# A helical minibinder against a Bacillales competence protein

The binder covers a largely helical face of a competence protein from Bacillales, where hydrophobic side chains lie among lysines and arginines. It meets this surface with two helices of its own.

Target: MKAAYLISFDTLLITPTQHEGQLVSQIIDKNFETVVLRKPIYLIRKTCLTLGMSYEMARKNAKSFFTNQHKLPIVIAHHYGMPCIFFPTLSPSSPHNSWVGLHAVKRIDPIGEGCILTLITNQRITLDVSYTTMLKQYANATLLYRHFKKEQQLLVHESLF

Starting binder: QQDEQYERLEEKLQKLLAQLDKLEREMEEGGGDPSEESEERMNRVLEQIDQVVEMLERIMRRR

In silico complex, binder last:
């Protein structure tokens, strides 16, 4: 059990859970699973601040690309020029909200009223979030990634001329 | 090197997401009791989104 955790490309899934009556985070990392004694939104905000950007700015940047979106994917960090994108499953203010790494998704499938998230580690996680919502969130995160990669490619091309 | 394929898939995905948003609003305005036709339209759009995202994911991972 950890008091601190910095989100990275090793982070696959952050889910809310309870510890002694407090909202905390269950983390699935590529290398381990742990509980962090902070709620999910705190970890997102702390990581943004540690890397020199506010969560509010990350949201504003994403919002400029999307119209009328409530559950915005965000760029948490850049690692060797690659955007590290996380998307929420519900409203970021919801105590039931999970954060999913775009890089972590292998597949999303419907099951009953919810969905199964298959991670790149082949772990299968049942989420109490509709397939429609999850697929929409995943698709929006994919578009944000593509948008960023297009801007990177454009900047490199212009610098050559 | 599949920038044109990327662009076509991206445009298709944006259109499908707009269709999904429209269908979601129509179902909410209809009182949350969707017709069988509305559910079938929703499912068709979701299937297309799943297919397009999978194609985009494949290209993004293997460029």
């Amino acid at each position: 059990m950890k008091a601190a955790y910095l989100i990275s490309f090793d982070t696959l899934l952050i889910t809310p859970t309870q510890h002694e009556g407090q909202l905390v985070s269950q983390i699935i990392d590529k290398n381990f699973e742990t509980v962090v004694l902070r709620k999910p939104i705190y970890l997102i905000r702390k990581t943004c601040l540690t890397l020199g950007m506010s969560y509010e700015m990350a949201r504003k940047n994403a919002k400029s690309f999307f119209t009328n979106q409530h559950k915005l994917p965000i760029v948490i960090a850049h690692h060797y020029g690659m955007p590290c994108i996380f998307f929420p499953t519900l409203s970021p203010s919801s105590p039931h909200n999970s954060w999913v790494g775009l890089h972590a998704v292998k597949r999303i499938d419907p099951i009953g009223e919810g969905c199964i998230l298959t991670l790149i580690t082949n772990q299968r996680i049942t989420l109490d979030v509709s397939y429609t919502t999850m697929l929409k969130q995943y698709a929006n995160a994919t578009l944000l990634y593509r948008h960023f990669k297009k801007e990177q490619q454009l900047l490199v091309h212009e610098s050559l001329f | 090197q599949q920038d044109e394929q990327y662009e076509r898939l991206e445009e298709k995905l944006q259109k499908l997401l707009a269709q999904l948003d429209k269908l979601e609003r129509e179902m909410e305005e209809g009182g949350g009791d969707p017709s069988e036709e509305s559910e079938e339209r929703m499912n068709r759009v979701l299937e297309q989104i799943d297919q397009v995202v999978e194609m985009l994911e494949r290209i993004m991972r293997r460029r």

All structures and outcomes here come from computation, not experiment. Each trial alters the reference, meaning the best design so far. Residues numbered up to 63 are the binder's; higher numbers are the target's.

## The packed face and its ends

Problem 1. Leu20 in helix 1 rests on target Thr132 and Lys136, and Leu46 in helix 2 on Tyr131, Thr132 and Leu135. Does Leu20→Ser/Leu46→Trp weaken predicted binding?

Solution. Yes, greatly, and no reliable pose emerges. Serine probably gives up packing while tryptophan may crowd the same patch.

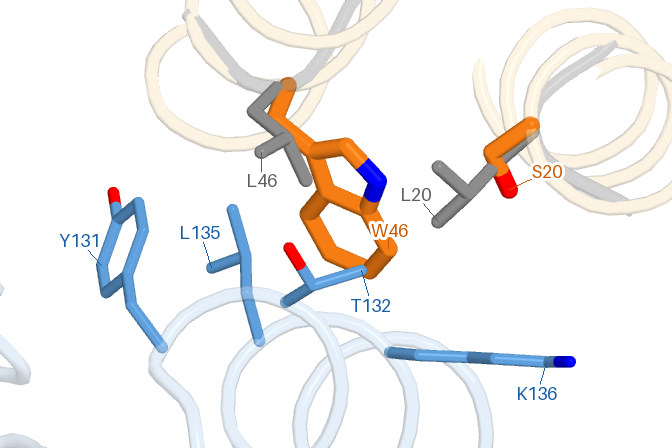
Leu20→Ser/Leu46→Trp overlaid on the reference pose near Tyr131, Thr132, Leu135 and Lys136, with old side chains gray, new ones orange and target residues blue. Each close-up shows one of several predicted models, with close polar atoms joined by dashes; a bond that most other predictions lack is treated as absent in the text.

Problem 2. Asp3 grazes target Arg146 and Gln153; Met60 lies against Thr142 and Tyr145. How does Asp3→Glu/Met60→Leu compare with the reference?

Solution. It is predicted to bind better and becomes the reference. Glu3 forms a salt bridge with Arg146, plausibly through its longer reach. Leu60 packs against Tyr145 and Arg146, and Glu57 now lies against Thr142. Either substitution could supply the gain.

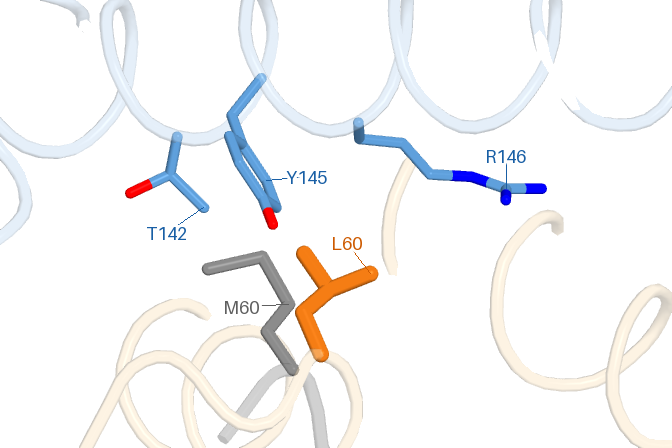
Met60→Leu beside Thr142, Tyr145 and Arg146.

Problem 3. Leu46 covers target Tyr131, Thr132 and Leu135; Glu57 touches Tyr138 and hydrogen-bonds to Thr142. Is binding impaired by Leu46→Met/Glu57→Asp?

Solution. No, predicted binding is preserved, and the reference stays. Flexible methionine keeps leucine's partners. The shorter Asp57 only brushes Tyr138, and Asp50 leaves Leu135, suggesting these contacts are dispensable.

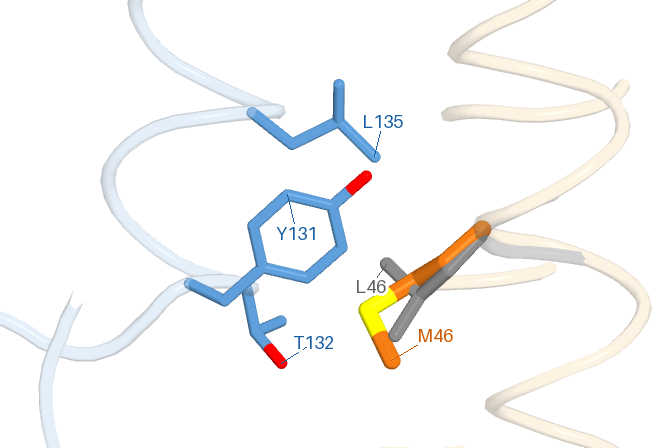
Leu46→Met beside Tyr131, Thr132 and Leu135.

## The polar rim and neighboring core

Problem 4. Asp50 pairs with target Arg107 and touches Leu135; Arg62 skims Met82 and Tyr145. After Asp50→Lys/Arg62→Ala, does the binder attach better?

Solution. No, about as before in the prediction, so neither is kept. Lys50 still touches Leu135 and bridges to Asp109, perhaps offsetting repulsion from nearby Arg107. Ala62 has no stable contact, while Glu57 gains Leu102.

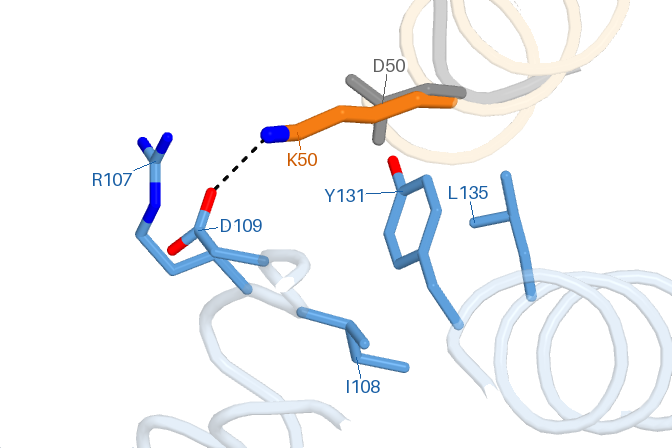
Asp50→Lys with Arg107, Asp109 and Leu135.

Problem 5. Glu7 hardly reaches target Arg146; Asp21 forms a salt bridge with Lys136. Is Glu7→Pro/Asp21→Tyr predicted to strengthen or weaken binding?

Solution. To weaken it sharply, with no dependable pose. Proline may disrupt helix 1, and tyrosine cannot replace the charge pairing.

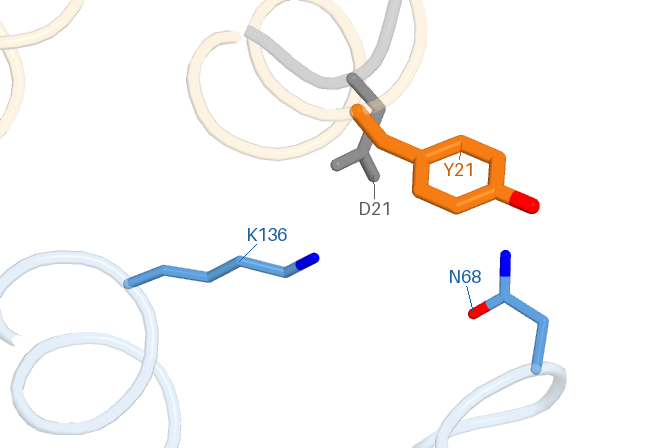
Asp21→Tyr near Asn68 and Lys136.

Problem 6. Val53 sits on target Tyr138 and Ala139, and Glu57 on Tyr138 and Thr142. Does Val53→Ile/Glu57→Tyr make a weaker binder?

Solution. Yes, a weaker one is predicted. Ile53 adds Leu135, while Tyr57 moves to Leu102, packing there and hydrogen-bonding to its backbone. Since Asp57 also gave up Thr142 without evident cost, added bulk is the likelier problem.

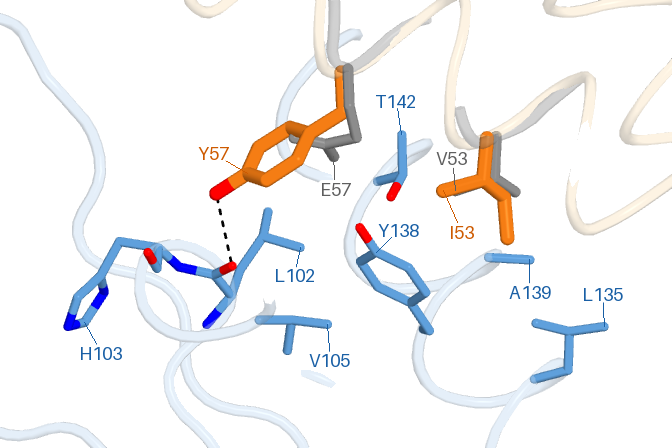
Val53→Ile/Glu57→Tyr amid Leu102, Leu135, Tyr138, Ala139 and Thr142.

Problem 7. Leu20 contacts target Thr132 and Lys136; Leu60 contacts Tyr145 and Arg146. Following Leu20→Phe/Leu60→Lys, how does the binder compare?

Solution. Predicted binding is far worse, and its placement is uncertain. Lysine brings positive charge toward Arg146, and position 20 may need leucine's shape, though neither substitution is tested alone.

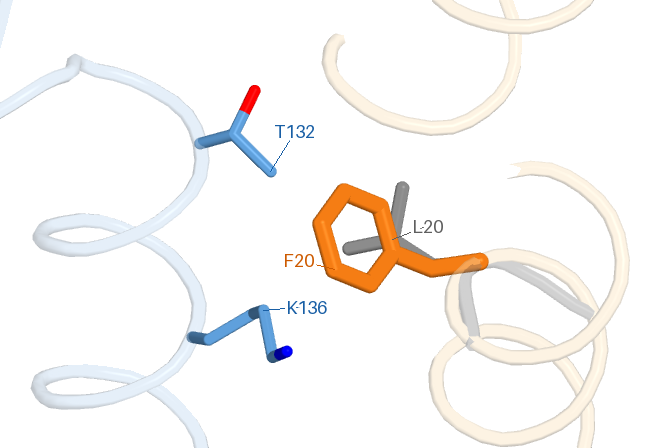
Leu20→Phe overlaid on the reference pose beside Thr132 and Lys136.

Problem 8. Leu13 nestles against target Ala139 and Leu143, while Arg62 skims Met82 and Tyr145. Does Leu13→Tyr/Arg62→Tyr impair binding?

Solution. Yes, severely in the model, which finds no convincing pose. Position 62 is peripheral, so suspicion falls on a large ring crowding Ala139.

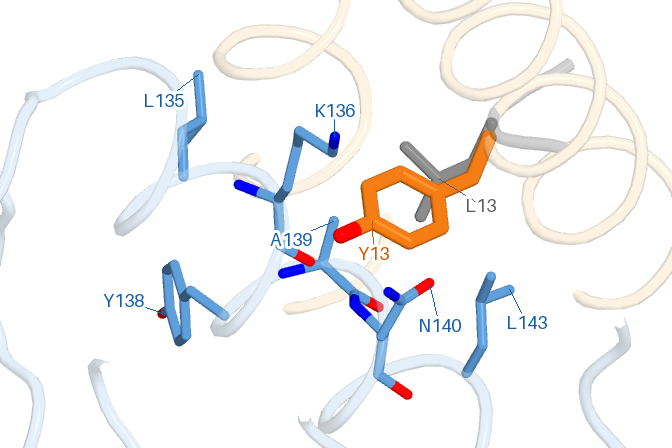
Leu13→Tyr overlaid on the reference pose near Lys136, Ala139, Asn140 and Leu143.

Problem 9. Glu10 bridges to target Arg146 and Lys150 and touches Leu143; Arg62 is at the fringe. Does Glu10→Gln/Arg62→Gly attach better?

Solution. No, it is expected to attach less well. Gln10 keeps Leu143 but offers Arg146 only a hydrogen bond, while Glu7 takes over the salt bridges. Lost charge is a plausible cause, although Gly62, without lasting contacts, could also loosen the helix end.

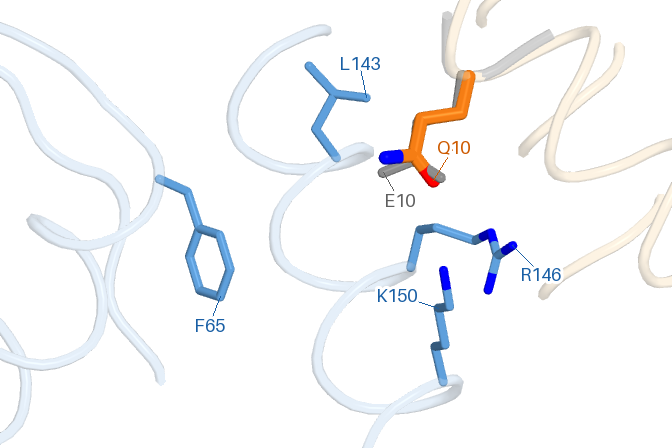
Glu10→Gln with Phe65, Leu143, Arg146 and Lys150.

## The outer edges of the helices

Problem 10. Glu29 has no stable target contact; Asp50 meets Arg107 and Leu135. Does Glu29→Lys/Asp50→Lys strengthen or weaken predicted binding?

Solution. Neither, so the reference stands. Lys29 stays clear of the target, Lys50 again pairs with Asp109 near Arg107, and Glu57 again gains Leu102. With both charges nearby, position 50 apparently accepts either sign.

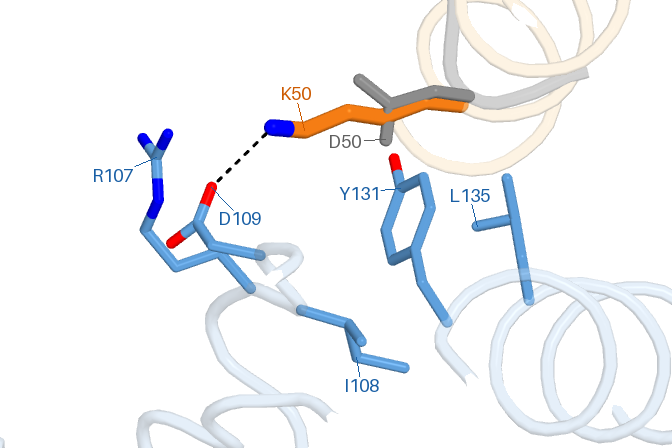
Asp50→Lys between Arg107 and Asp109, with Tyr131 and Leu135.

Problem 11. Glu54, paired with target Arg107 at the start, has no steady partner in the reference; Arg62 grazes Met82 and Tyr145. Is Glu54→Thr/Arg62→Ala a weaker binder?

Solution. Not weaker, just equivalent in the prediction, and it is set aside. Thr54 brushes Arg107, Ala62 stands clear, and Val53 gains Thr142. Both replaced side chains seem to contribute little.

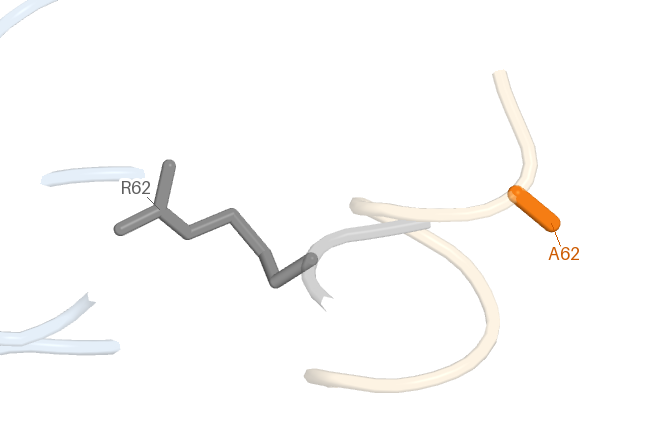
Arg62→Ala, with the reference overlaid on the new pose and no target residue close enough to draw.

Problem 12. Arg58 makes no lasting target contact, and Arg62 only faint ones. How does Arg58→Glu/Arg62→Ala compare with the reference?

Solution. It is predicted to bind worse. Neither new residue engages the target. Glu54 regains Arg107, but Glu57 loses packing with Thr142 and Leu60 with Arg146. Ala62 was tolerated before, hinting at an indirect effect of Glu58 that the contacts do not settle.

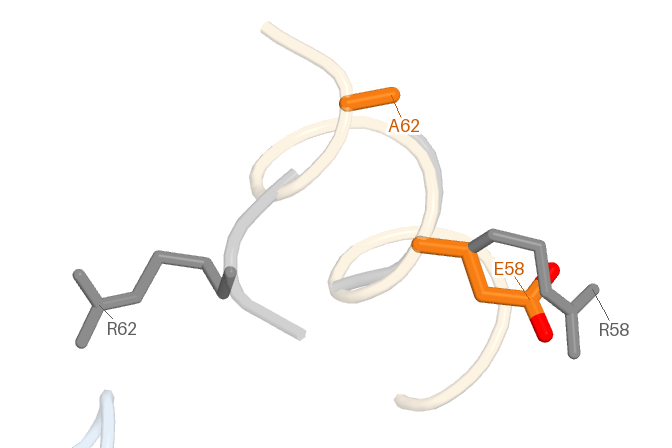
Arg58→Glu/Arg62→Ala, with the reference overlaid on the new pose and no target residue close enough to draw.

## Around the target's basic side chains

Problem 13. Glu10 engages target Leu143, Arg146 and Lys150; Ile49 leans on Leu135. Is binding impaired by Glu10→Ala/Ile49→Phe?

Solution. Yes, predicted binding drops steeply, without a trustworthy pose. Alanine cannot form salt bridges, and phenylalanine may be too large beside Leu135.

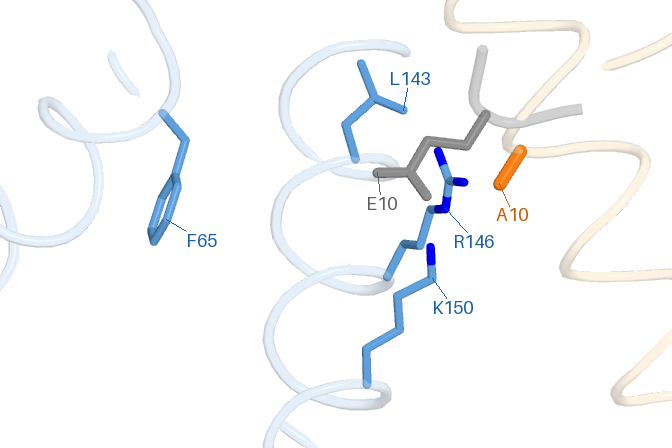
Glu10→Ala near Phe65, Leu143, Arg146 and Lys150.

Problem 14. Glu3 pairs with target Arg146, and Asp21 with Lys136. After Glu3→Asp/Asp21→Leu, does the binder attach better?

Solution. No, far less well in the model, and no pose is secure. The starting design docked with Asp3, so losing the acid at 21 is the stronger suspect, consistent with trial 5.

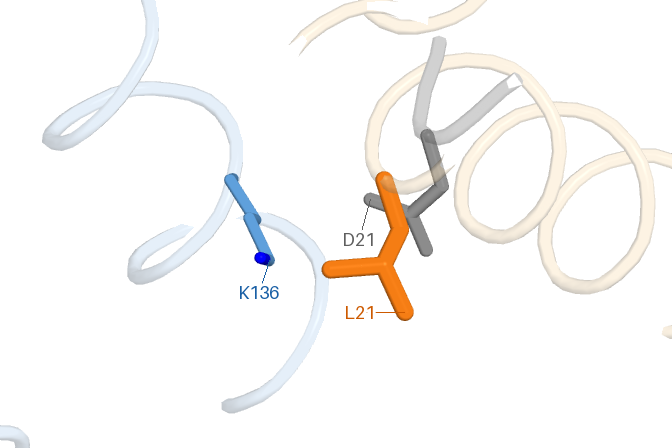
Asp21→Leu beside Lys136.

Problem 15. Glu3 and Glu10 both bridge to target Arg146, and Glu10 also to Lys150. Is Glu3→Lys/Glu10→Gln predicted to strengthen or weaken binding?

Solution. To weaken it greatly, leaving the pose unresolved. The drop exceeds that with Gln10 in trial 9, probably because a second acid is lost and lysine repels Arg146.

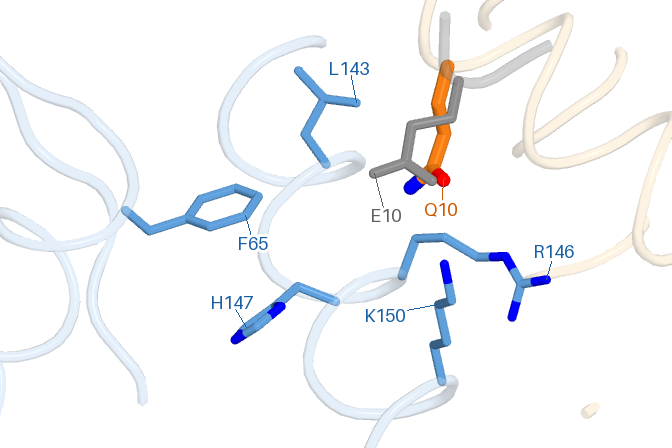
Glu10→Gln near Leu143, Arg146, His147 and Lys150.

Problem 16. Tyr6 lies against target Arg146; Arg62 skims Met82 and Tyr145. Does Tyr6→Met/Arg62→Ala make a weaker binder?

Solution. Not weaker; it is predicted to be stronger and becomes the reference. Met6 keeps Arg146, Ala62 stands clear, and Arg61 gains a hydrogen bond to the Leu102 backbone. Earlier Ala62 variants brought no gain, so flexible methionine may fit Arg146 better, though it is never tested alone.

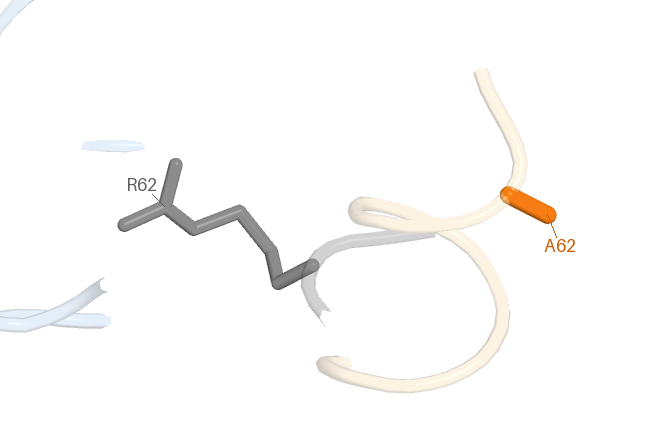
Arg62→Ala, with the previous reference overlaid on the new pose and no target residue close enough to draw.

Problem 17. Glu24 pairs with target Lys136; Leu56 rests on Thr142. Following Glu24→Arg/Leu56→Phe, how does the binder compare?

Solution. Predicted binding is much worse, with no credible pose. Arginine likely repels Lys136, and phenylalanine may crowd Thr142.

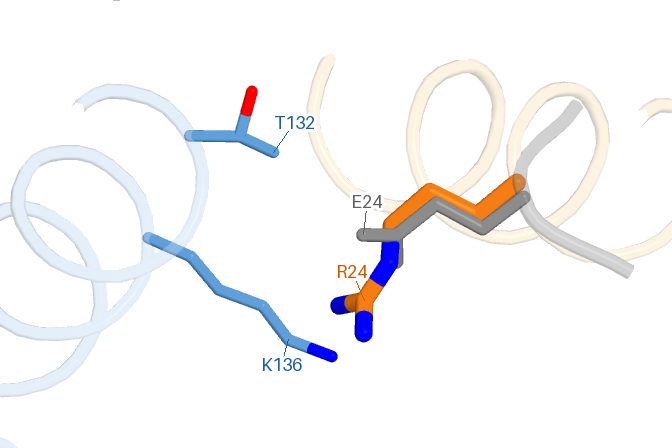
Glu24→Arg beside Thr132 and Lys136.

## What the surface asks of a binder

The best design comes from trial 16 and carries Asp3→Glu/Tyr6→Met/Met60→Leu/Arg62→Ala. It is predicted to bind far better than the start, with a confidently modelled interface.

Final binder: QQEEQMERLEEKLQKLLAQLDKLEREMEEGGGDPSEESEERMNRVLEQIDQVVEMLERILRAR

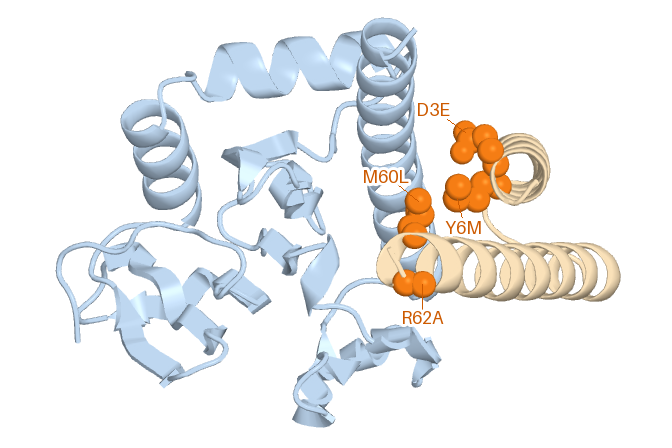
The final complex, target pale blue and binder pale orange, with side chains that differ from the start as orange spheres.

The predictions favor aliphatic side chains at binder positions 13, 17, 20, 46, 49, 53, 56 and 60, covering the target from Tyr131 to Arg146. They favor acids at both ends of that strip: Glu3 and Glu10 toward the Arg146 and Lys150 patch, and Asp21 and Glu24 toward Lys136. Methionine appears to suit position 6, while Arg61 hydrogen-bonds to the target backbone at Leu102 and Val105. Positions 29, 50, 54 and 62 look more permissive.

Since substitutions came in pairs, individual blame remains an inference. Still, the predictions argue against aromatic rings in the aliphatic strip, proline within helix 1, and neutralizing or reversing the acids that face Lys136, Arg146 and Lys150.